# Fitting a minibinder to a Sphingobacteriaceae N-acetyltransferase

The chemical problem at this site was a surface with no single character. Acids, bases and histidines lay among aromatic and aliphatic side chains, so a partner could hardly cover the greasy parts without also burying polar ones. The target was an N-acetyltransferase from Sphingobacteriaceae, possibly just one domain of it, and the binder was an 80-residue minibinder. Nobody measured binding: all structures and outcomes here were computed.

Target sequence: MYAISLIETGHSGLFLAKTALETVGTLSFRISGPRRITVEGLTFQPGLVHRRIAHQLLDALHRYAYEADAFIHFQCPKAKAINDHQIAQELRGLALPASAVA

Starting binder: DDYLRHRVLSWFDGTVGIDVDDLSEDEIDSLMNLFAVLFGTPDSASLDSLLDSDDFDDDVEELYDENEEVNERIRRALSQ

Predicted structure:
Amino acid sequence: MYAISLIETGHSGLFLAKTALETVGTLSFRISGPRRITVEGLTFQPGLVHRRIAHQLLDALHRYAYEADAFIHFQCPKAKAINDHQIAQELRGLALPASAVA
Amino acid sequence: DDYLRHRVLSWFDGTVGIDVDDLSEDEIDSLMNLFAVLFGTPDSASLDSLLDSDDFDDDVEELYDENEEVNERIRRALSQ
């Protein structure tokens, strides 16, 4: 599991996914309205399992948006695709514990 | 779970443009079920194996195409 930290500047922010040695991924966003956060970018260090890094970054963003009572929009298609699948995975895990094992 | 509900409602607001602020609990439950039915179809079951592979760019491109198909189905369902 990667350590996730947040850097905020004015109306924007950057989530960082880190190992003990280096930053392996980033998720950038801006506050685009009173209750609207727009994801602008998602970057990864080459050669790693990018989906695991992306999932942890997006989970941190969703927690941030939940605490701020804000909704997330996407200008980054790769981030949106991963986000939508992550939500679907969690819905299946929540609703179908016995079937999900199969 | 309120956290997961918020994430799904955020998807409907951002992707479909539904004003979710004034929805009742029953309406929210209906949207949660619609999302789960359309994204949780057997066609999307293979997405888990694709997301877990080491072939990042091919997996993400394939996932993107499948998500857009589901998004269109949801938009059609909500337009009626």

## The binder's fourth helix

The first design, with D29Q and N67Y, was predicted to enhance affinity greatly. The starting binder had no reliable placement on the target, but now Tyr67, in its fourth helix, lay against the target's Asp84, His85 and Ala88 and hydrogen-bonded to His85. Gln29, in the second helix, made no lasting contact. I would infer that the tyrosine helped, offering both a broad ring and a polar tip, though the edits were not separated. Both were carried into the running best.

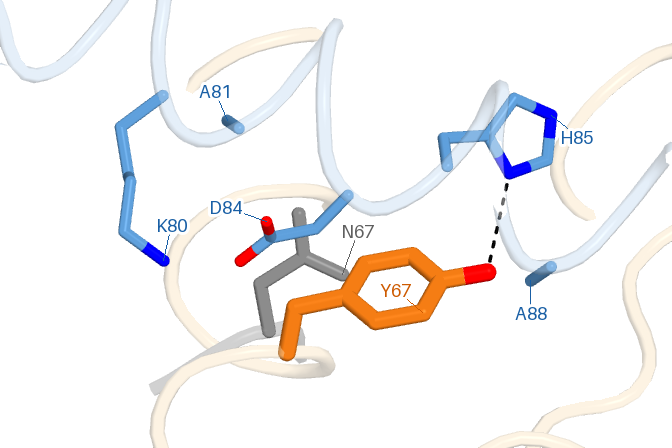
N67Y, old side chain gray and new one orange, with the target's Lys80, Ala81, Asp84, His85 and Ala88 in blue. Here and below, any dashes link polar atoms that lie close in one sampled model; the text counts only contacts that most of the models share.

## The first and second helices

With Y3F and G14D, both in the first helix, predicted affinity went down. Phe3 touched the target's His62, Arg63 and Tyr66 just as tyrosine had. Asp14 hydrogen-bonded to the target's His73 and Phe74 backbone, where glycine had only grazed the surface. Nearby, binder Asp13 traded its bond to His73 for a salt bridge with the target's Arg36, and binder Thr15 stopped resting against the target's Lys80. These exchanges did not clearly explain the decline.

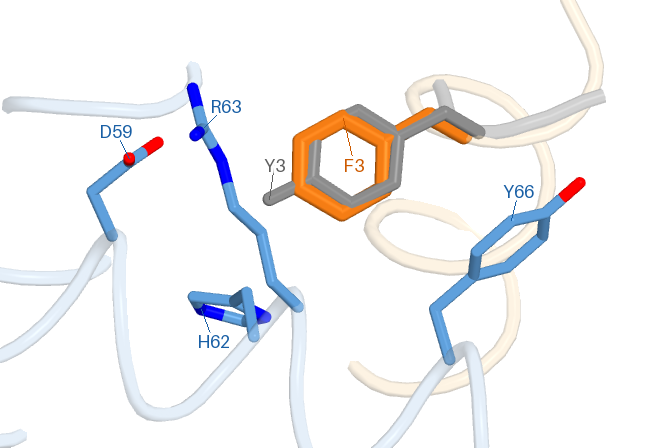
Y3F beside the target's Asp59, His62, Arg63 and Tyr66.

Once S10R and D21Q were in the sequence, modelled affinity was much lower. Ser10 had hydrogen-bonded to the backbone of the target's Ile72. Arginine gave that up and, although it paired with the target's Asp69, brought positive charge close to the target's Arg35. Meanwhile Gln21, in a loop, lost the aspartate's salt bridge to that same Arg35. The pose shifted, plausibly because both edits made the electrostatics there less favorable.

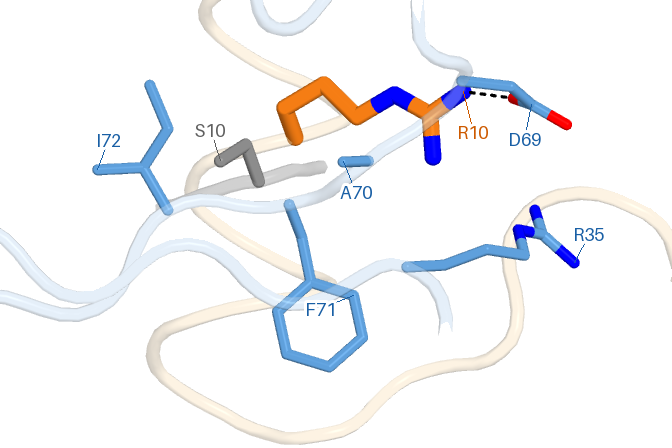
S10R with the target's Arg35, Asp69, Ala70, Phe71 and Ile72.

The Y3F and F39Y design was predicted to rise above the running best. Position 3 again kept its contacts. In the second helix, Tyr39 preserved the phenylalanine's contact with the target's Asp84 and Ala88 and added a hydrogen bond to Asp84, which binder Asn71 now also bonded. Giving that carboxylate donors seemed a reasonable source of the gain. Both edits were kept.

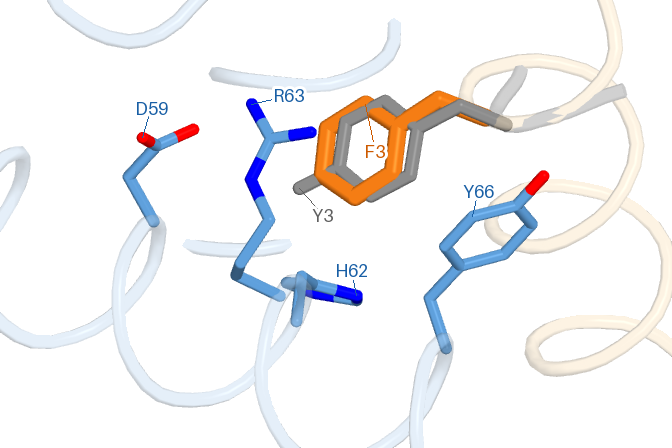
Y3F against the target's Asp59, His62, Arg63 and Tyr66.

For F3L, R7Y and F35L together, computed affinity fell. Arg7, in the first helix, had formed salt bridges with the target's Asp59 and Glu90 and a hydrogen bond to His62. Tyrosine found the target's Asn83 and Ile87 but could not pair with the acids. The smaller leucines also reached less far, Leu3 losing the target's His62 and Leu35 its Ile87. Any of these losses could have contributed.

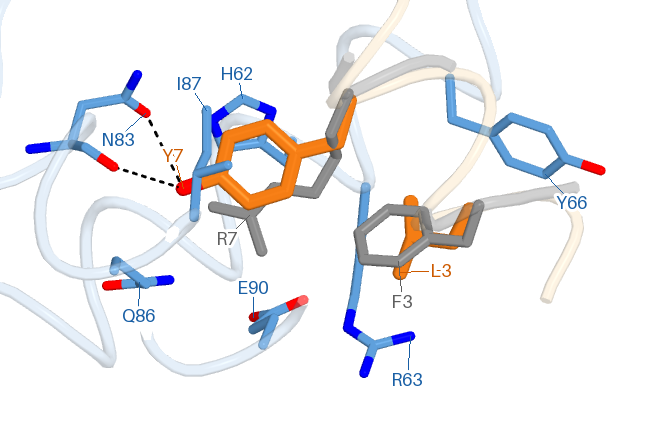
R7Y and F3L with the target's His62, Arg63, Tyr66, Asn83, Gln86, Ile87 and Glu90.

## Around the target's Tyr66, Ala81 and Ile82

D2A with L51F was predicted to reduce affinity sharply. Ala2 kept little of the aspartate's contact with the target's Tyr66. In the third helix, Phe51 extended beyond leucine's partner, the target's Arg51, to reach Ile82 and His85, while binder Val60 lost Ile82. The ring may have crowded its neighbors despite touching more of the target.

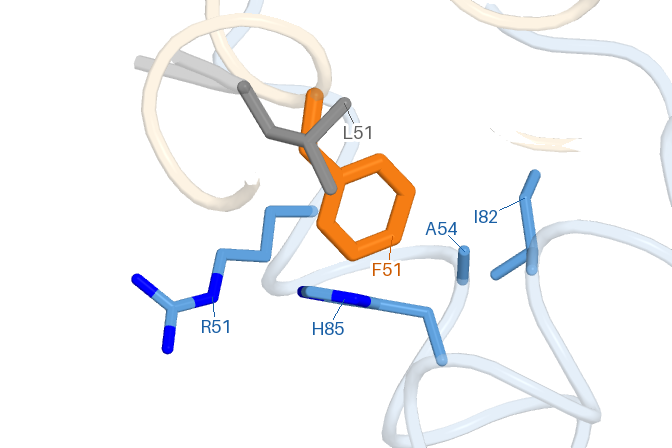
L51F near the target's Arg51, Ala54, Ile82 and His85.

T15N with Y64H brought expected affinity down. Asn15 retained threonine's hydrogen bond to the target's Lys80 but not its close packing. Tyr64, in the fourth helix, had covered the target's Pro77 and Ala81, whereas histidine reached only Ala81. A smaller, more polar ring was probably a poorer cover for that nonpolar patch. Binder Trp11 also lost its hold on the target's Asp84 and Ile87.

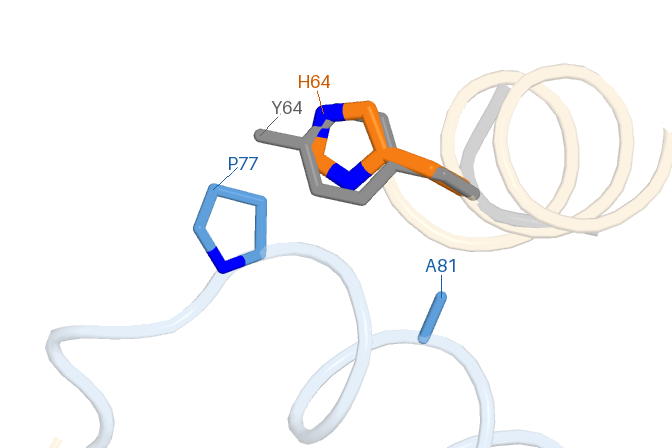
Y64H beside the target's Pro77 and Ala81.

## Facing the target's Asp59, His62 and Glu90

With R7L and D48H in place, predicted affinity was far lower. Leu7 touched the target's His62 and Ile87 but made none of arginine's polar interactions. Asp48, in the third helix, had held a salt bridge to the target's Arg51 and hydrogen bonds to His85 and Gln89; histidine merely brushed His85. Two separate polar networks had gone at once.

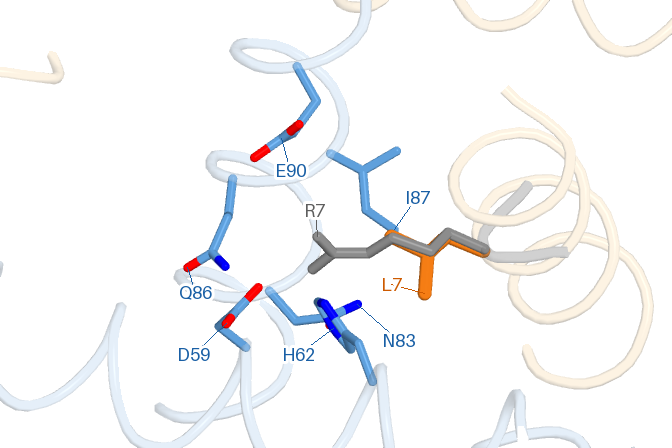
R7L with the target's Asp59, His62, Asn83, Gln86, Ile87 and Glu90.

The R7P and V20L design sank far below the running best in predicted affinity. No dependable binding geometry emerged, so I could not say whether Leu20 still met the target's Phe71, as the loop valine had. Proline was the likelier cause, since it removed the charge and, lacking a backbone NH, tends to disrupt helices.

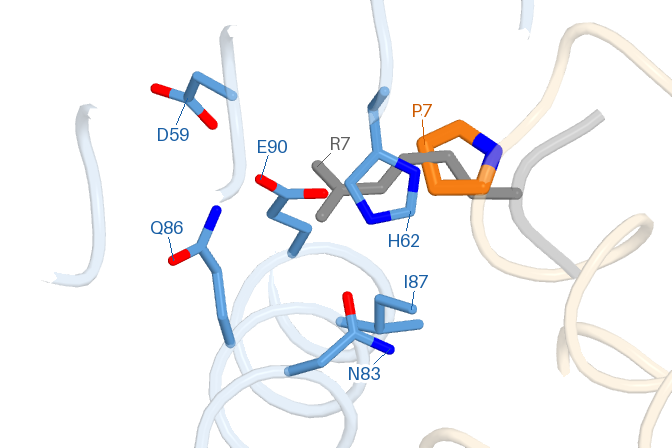
R7P and the target's Asp59, His62, Asn83, Gln86, Ile87 and Glu90.

For R7V and D21L, modelled affinity fell relative to the running best. Val7, like leucine, offered only nonpolar contact with the target's His62 and Ile87. Leu21 lay against the target's Arg35 and Phe71 in place of the salt bridge to Arg35. Hydrophobic contact apparently did not repay the lost charge pairs.

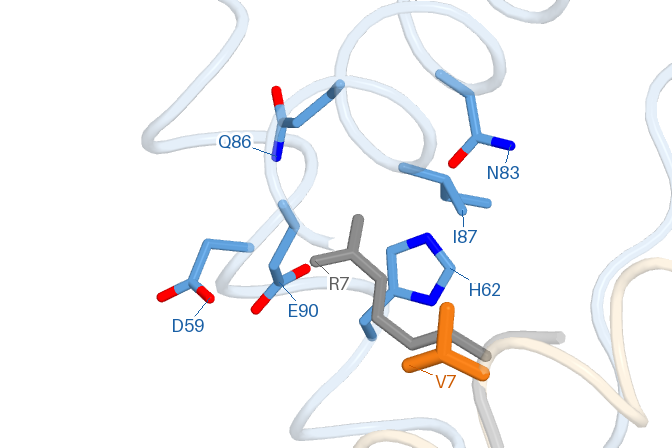
R7V among the target's Asp59, His62, Asn83, Gln86, Ile87 and Glu90.

## Around the target's Asp84 and Arg51

D57E with Y67T was computed to be strongly affinity-reducing. Glu57 kept the aspartate's salt bridge to the target's Lys78. Thr67, however, reached only the target's Asp84, giving up Ala88 and all contact with His85. This supported the inference that position 67 needed tyrosine's reach.

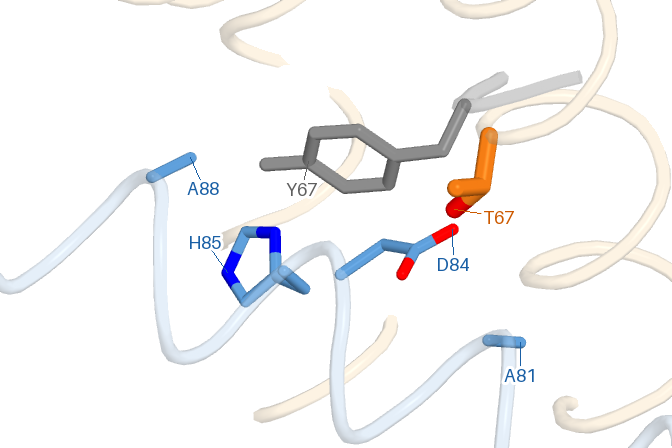
Y67T with the target's Ala81, Asp84, His85 and Ala88.

T41G with D52E sent predicted affinity steeply down. Thr41 had scarcely met the target's Arg92, so glycine cost little contact, though it may have loosened the second helix. Glu52 kept its charge yet lost the salt bridge to the target's Arg51, and binder Asp48 switched from that arginine to Arg92. Side-chain length seemed to matter as well as charge.

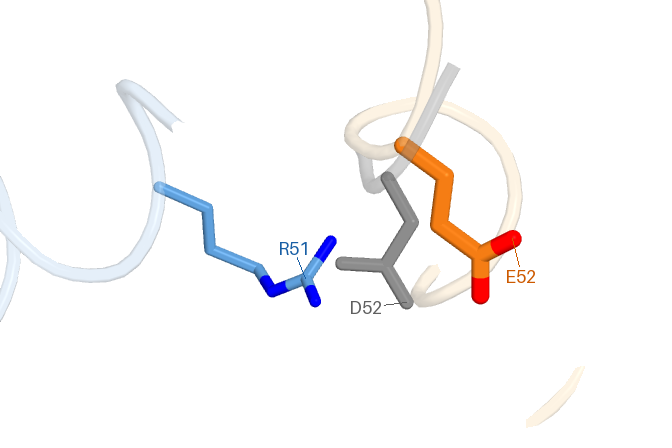
D52E beside the target's Arg51.

Once F3W and E68L were introduced, expected affinity was much lower, and the complex could no longer be modelled with confidence. Tryptophan may have been too bulky for phenylalanine's place against the target's His62, Arg63 and Tyr66. Removing Glu68 from beside the target's Asp84 should have eased repulsion, but without new contacts to inspect, the cause stayed open.

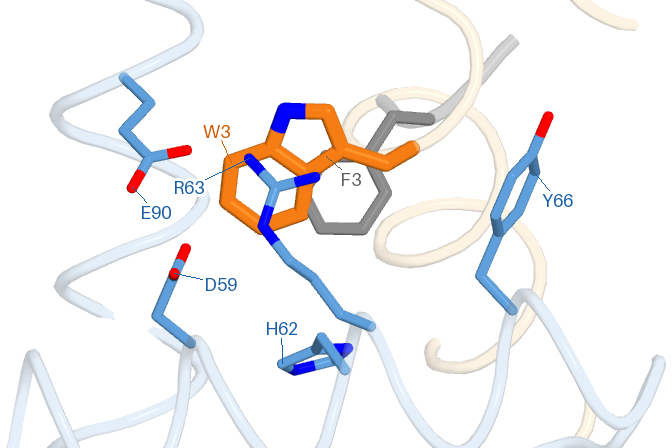
F3W with the target's Asp59, His62, Arg63, Tyr66 and Glu90.

## The target's His73 strand and Lys80

The design combining G14D, T15N and P42I was predicted to climb above the running best. Asp14 again bonded to the target's His73 and Phe74 backbone, and Asn15 held the hydrogen bond to Lys80. Ile42, in a loop, lost proline's backbone bond to the target's Arg92, which now paired with binder Asp48. Binder Asp13 gained a salt bridge to the target's Arg36, while binder Tyr39 lost its hydrogen bond to the target's Asp84.

G14D and T15N had each appeared in a design that fared worse, so their value may have depended on context, or Ile42 may have helped indirectly. All three edits were carried forward.

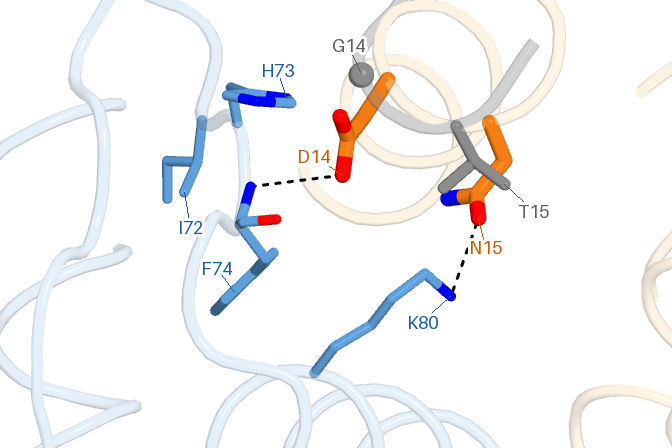
G14D and T15N with the target's Ile72, His73, Phe74 and Lys80.

For D21E and V60L, computed affinity fell a long way. Glu21 preserved the salt bridge to the target's Arg35, but Leu60, in the fourth helix, lost valine's contact with the target's Lys78. Binder Arg7 also shed hydrogen bonds to the target's His62 and Asn83, suggesting that these conservative edits had unsettled the wider fit.

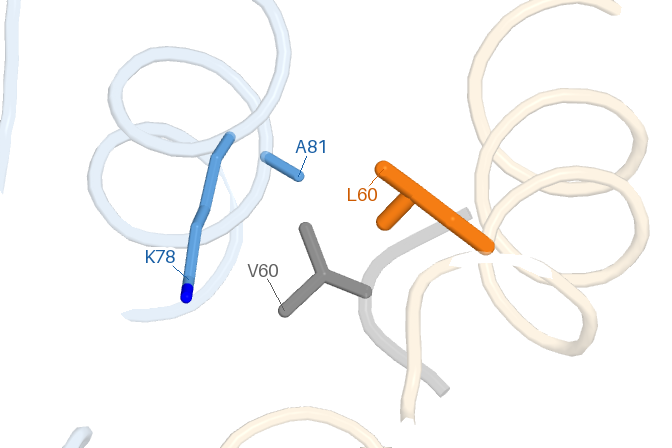
V60L near the target's Lys78 and Ala81.

## The third helix and the target's Phe71

L51F with Y64H was predicted to weaken binding substantially. Phe51 added the target's His85 to leucine's contacts with Arg51 and Ile82, while His64 kept the target's Pro77 but lost Ala81. The binder's salt bridges from Asp48 to the target's Arg92 and from Glu68 to its Lys80 disappeared. Both edits had now appeared twice in poorer designs, though never alone.

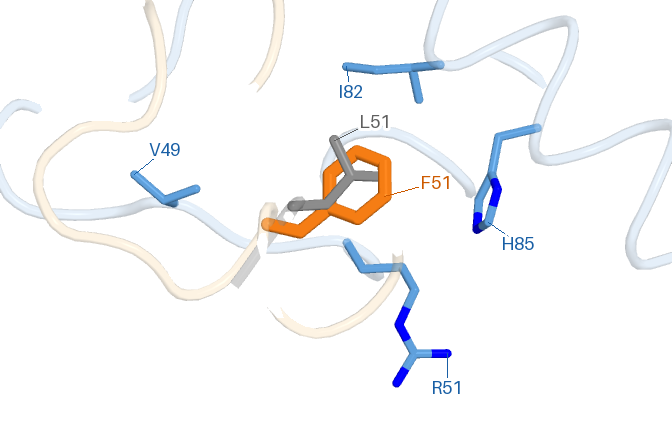
L51F with the target's Val49, Arg51, Ile82 and His85.

With S10L and L51T, modelled affinity went far down. Leu10 touched the target's Phe71 and Ile72 but, like arginine earlier, lost serine's hydrogen bond to the Ile72 backbone, and the start of the binder's first helix again let go of the target's Tyr66. That repetition suggested a small hydroxyl side chain helped seat the helix. Thr51 also lost the target's Ile82.

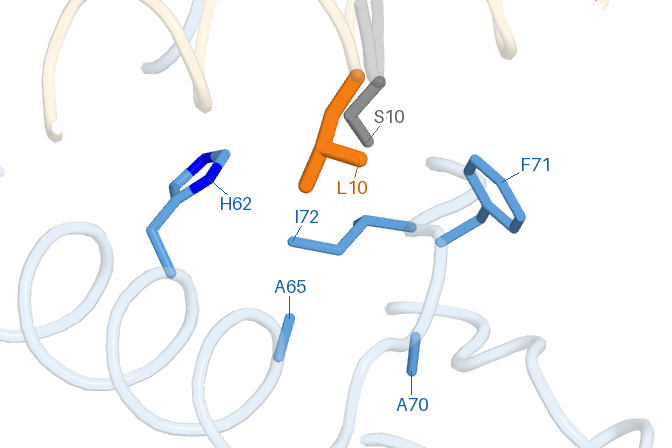
S10L with the target's His62, Ala65, Ala70, Phe71 and Ile72.

Once D48N and F56Y were made, predicted affinity was much lower. Neutral Asn48 kept the hydrogen bond to the target's His85 but lost the one to Gln89 and the salt bridge to Arg92. Phe56, in the fourth helix, had nestled against the target's Phe44, His50 and Lys78; tyrosine retained only Lys78, perhaps because its hydroxyl did not fit.

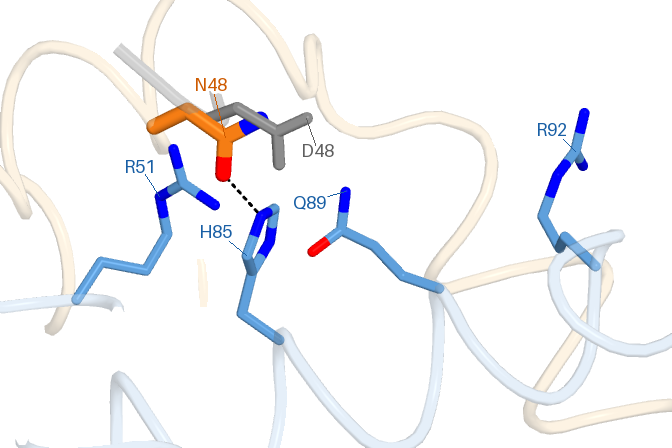
D48N with the target's Arg51, His85, Gln89 and Arg92.

The D13K and R76K design stayed about level with the running best in computed affinity and was not adopted. Lys13 lost the salt bridge to the target's Arg36 but still lay against Phe71, and binder position 76 made no lasting contact with either side chain. That bridge therefore appeared dispensable.

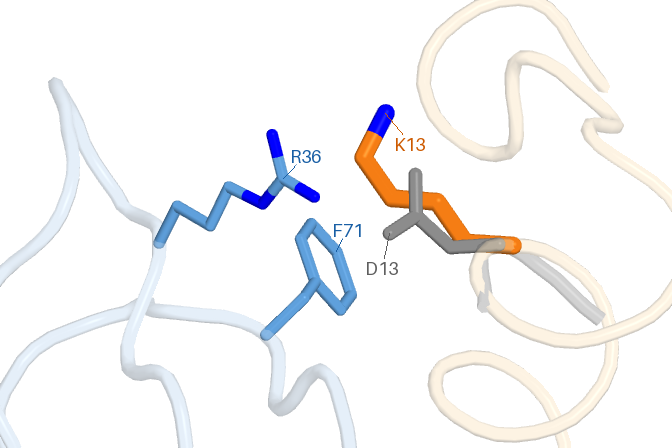
D13K beside the target's Arg36 and Phe71.

## What the site asked of a binder

The best design overall carried Y3F, G14D, T15N, D29Q, F39Y, P42I and N67Y. Its interface was confidently modelled, and it was predicted to bind far better than the start.

Final binder: DDFLRHRVLSWFDDNVGIDVDDLSEDEIQSLMNLFAVLYGTIDSASLDSLLDSDDFDDDVEELYDEYEEVNERIRRALSQ

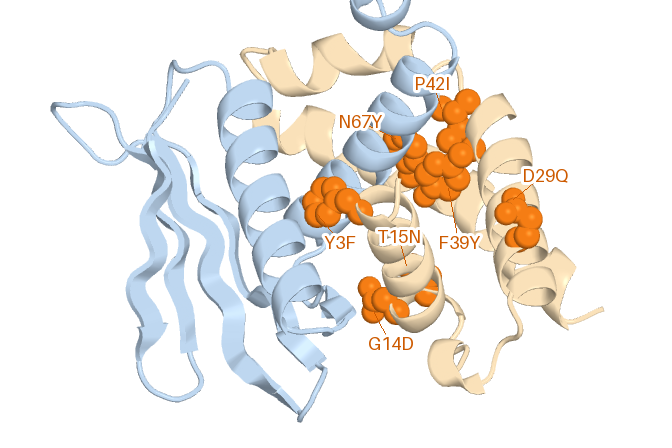
The final complex, target pale blue and binder pale orange, with side chains that differ from the start as orange spheres.

Because the edits came in groups, preferences at single positions remained inferences. In the binder's first helix, the predictions favored a six-membered aromatic ring at 3 against the target's His62, Arg63 and Tyr66, arginine at 7 for its Glu90 and nearby polar groups, and serine at 10 for its Ile72 backbone. They also favored an acid at 21 facing the target's Arg35, and aspartates at 48 and 52 facing its Arg92 and Arg51.

Along the target's helix from Pro77 to Ala88, they favored binder tyrosines at 39, 64 and especially 67, with closely sized nonpolar residues alongside: Leu51, Phe56 and Val60. The things to avoid were uncharged replacements at 7 and 48, bulk at 10, smaller side chains at 64 and 67, and the assumption that an extra methylene or hydroxyl would come free.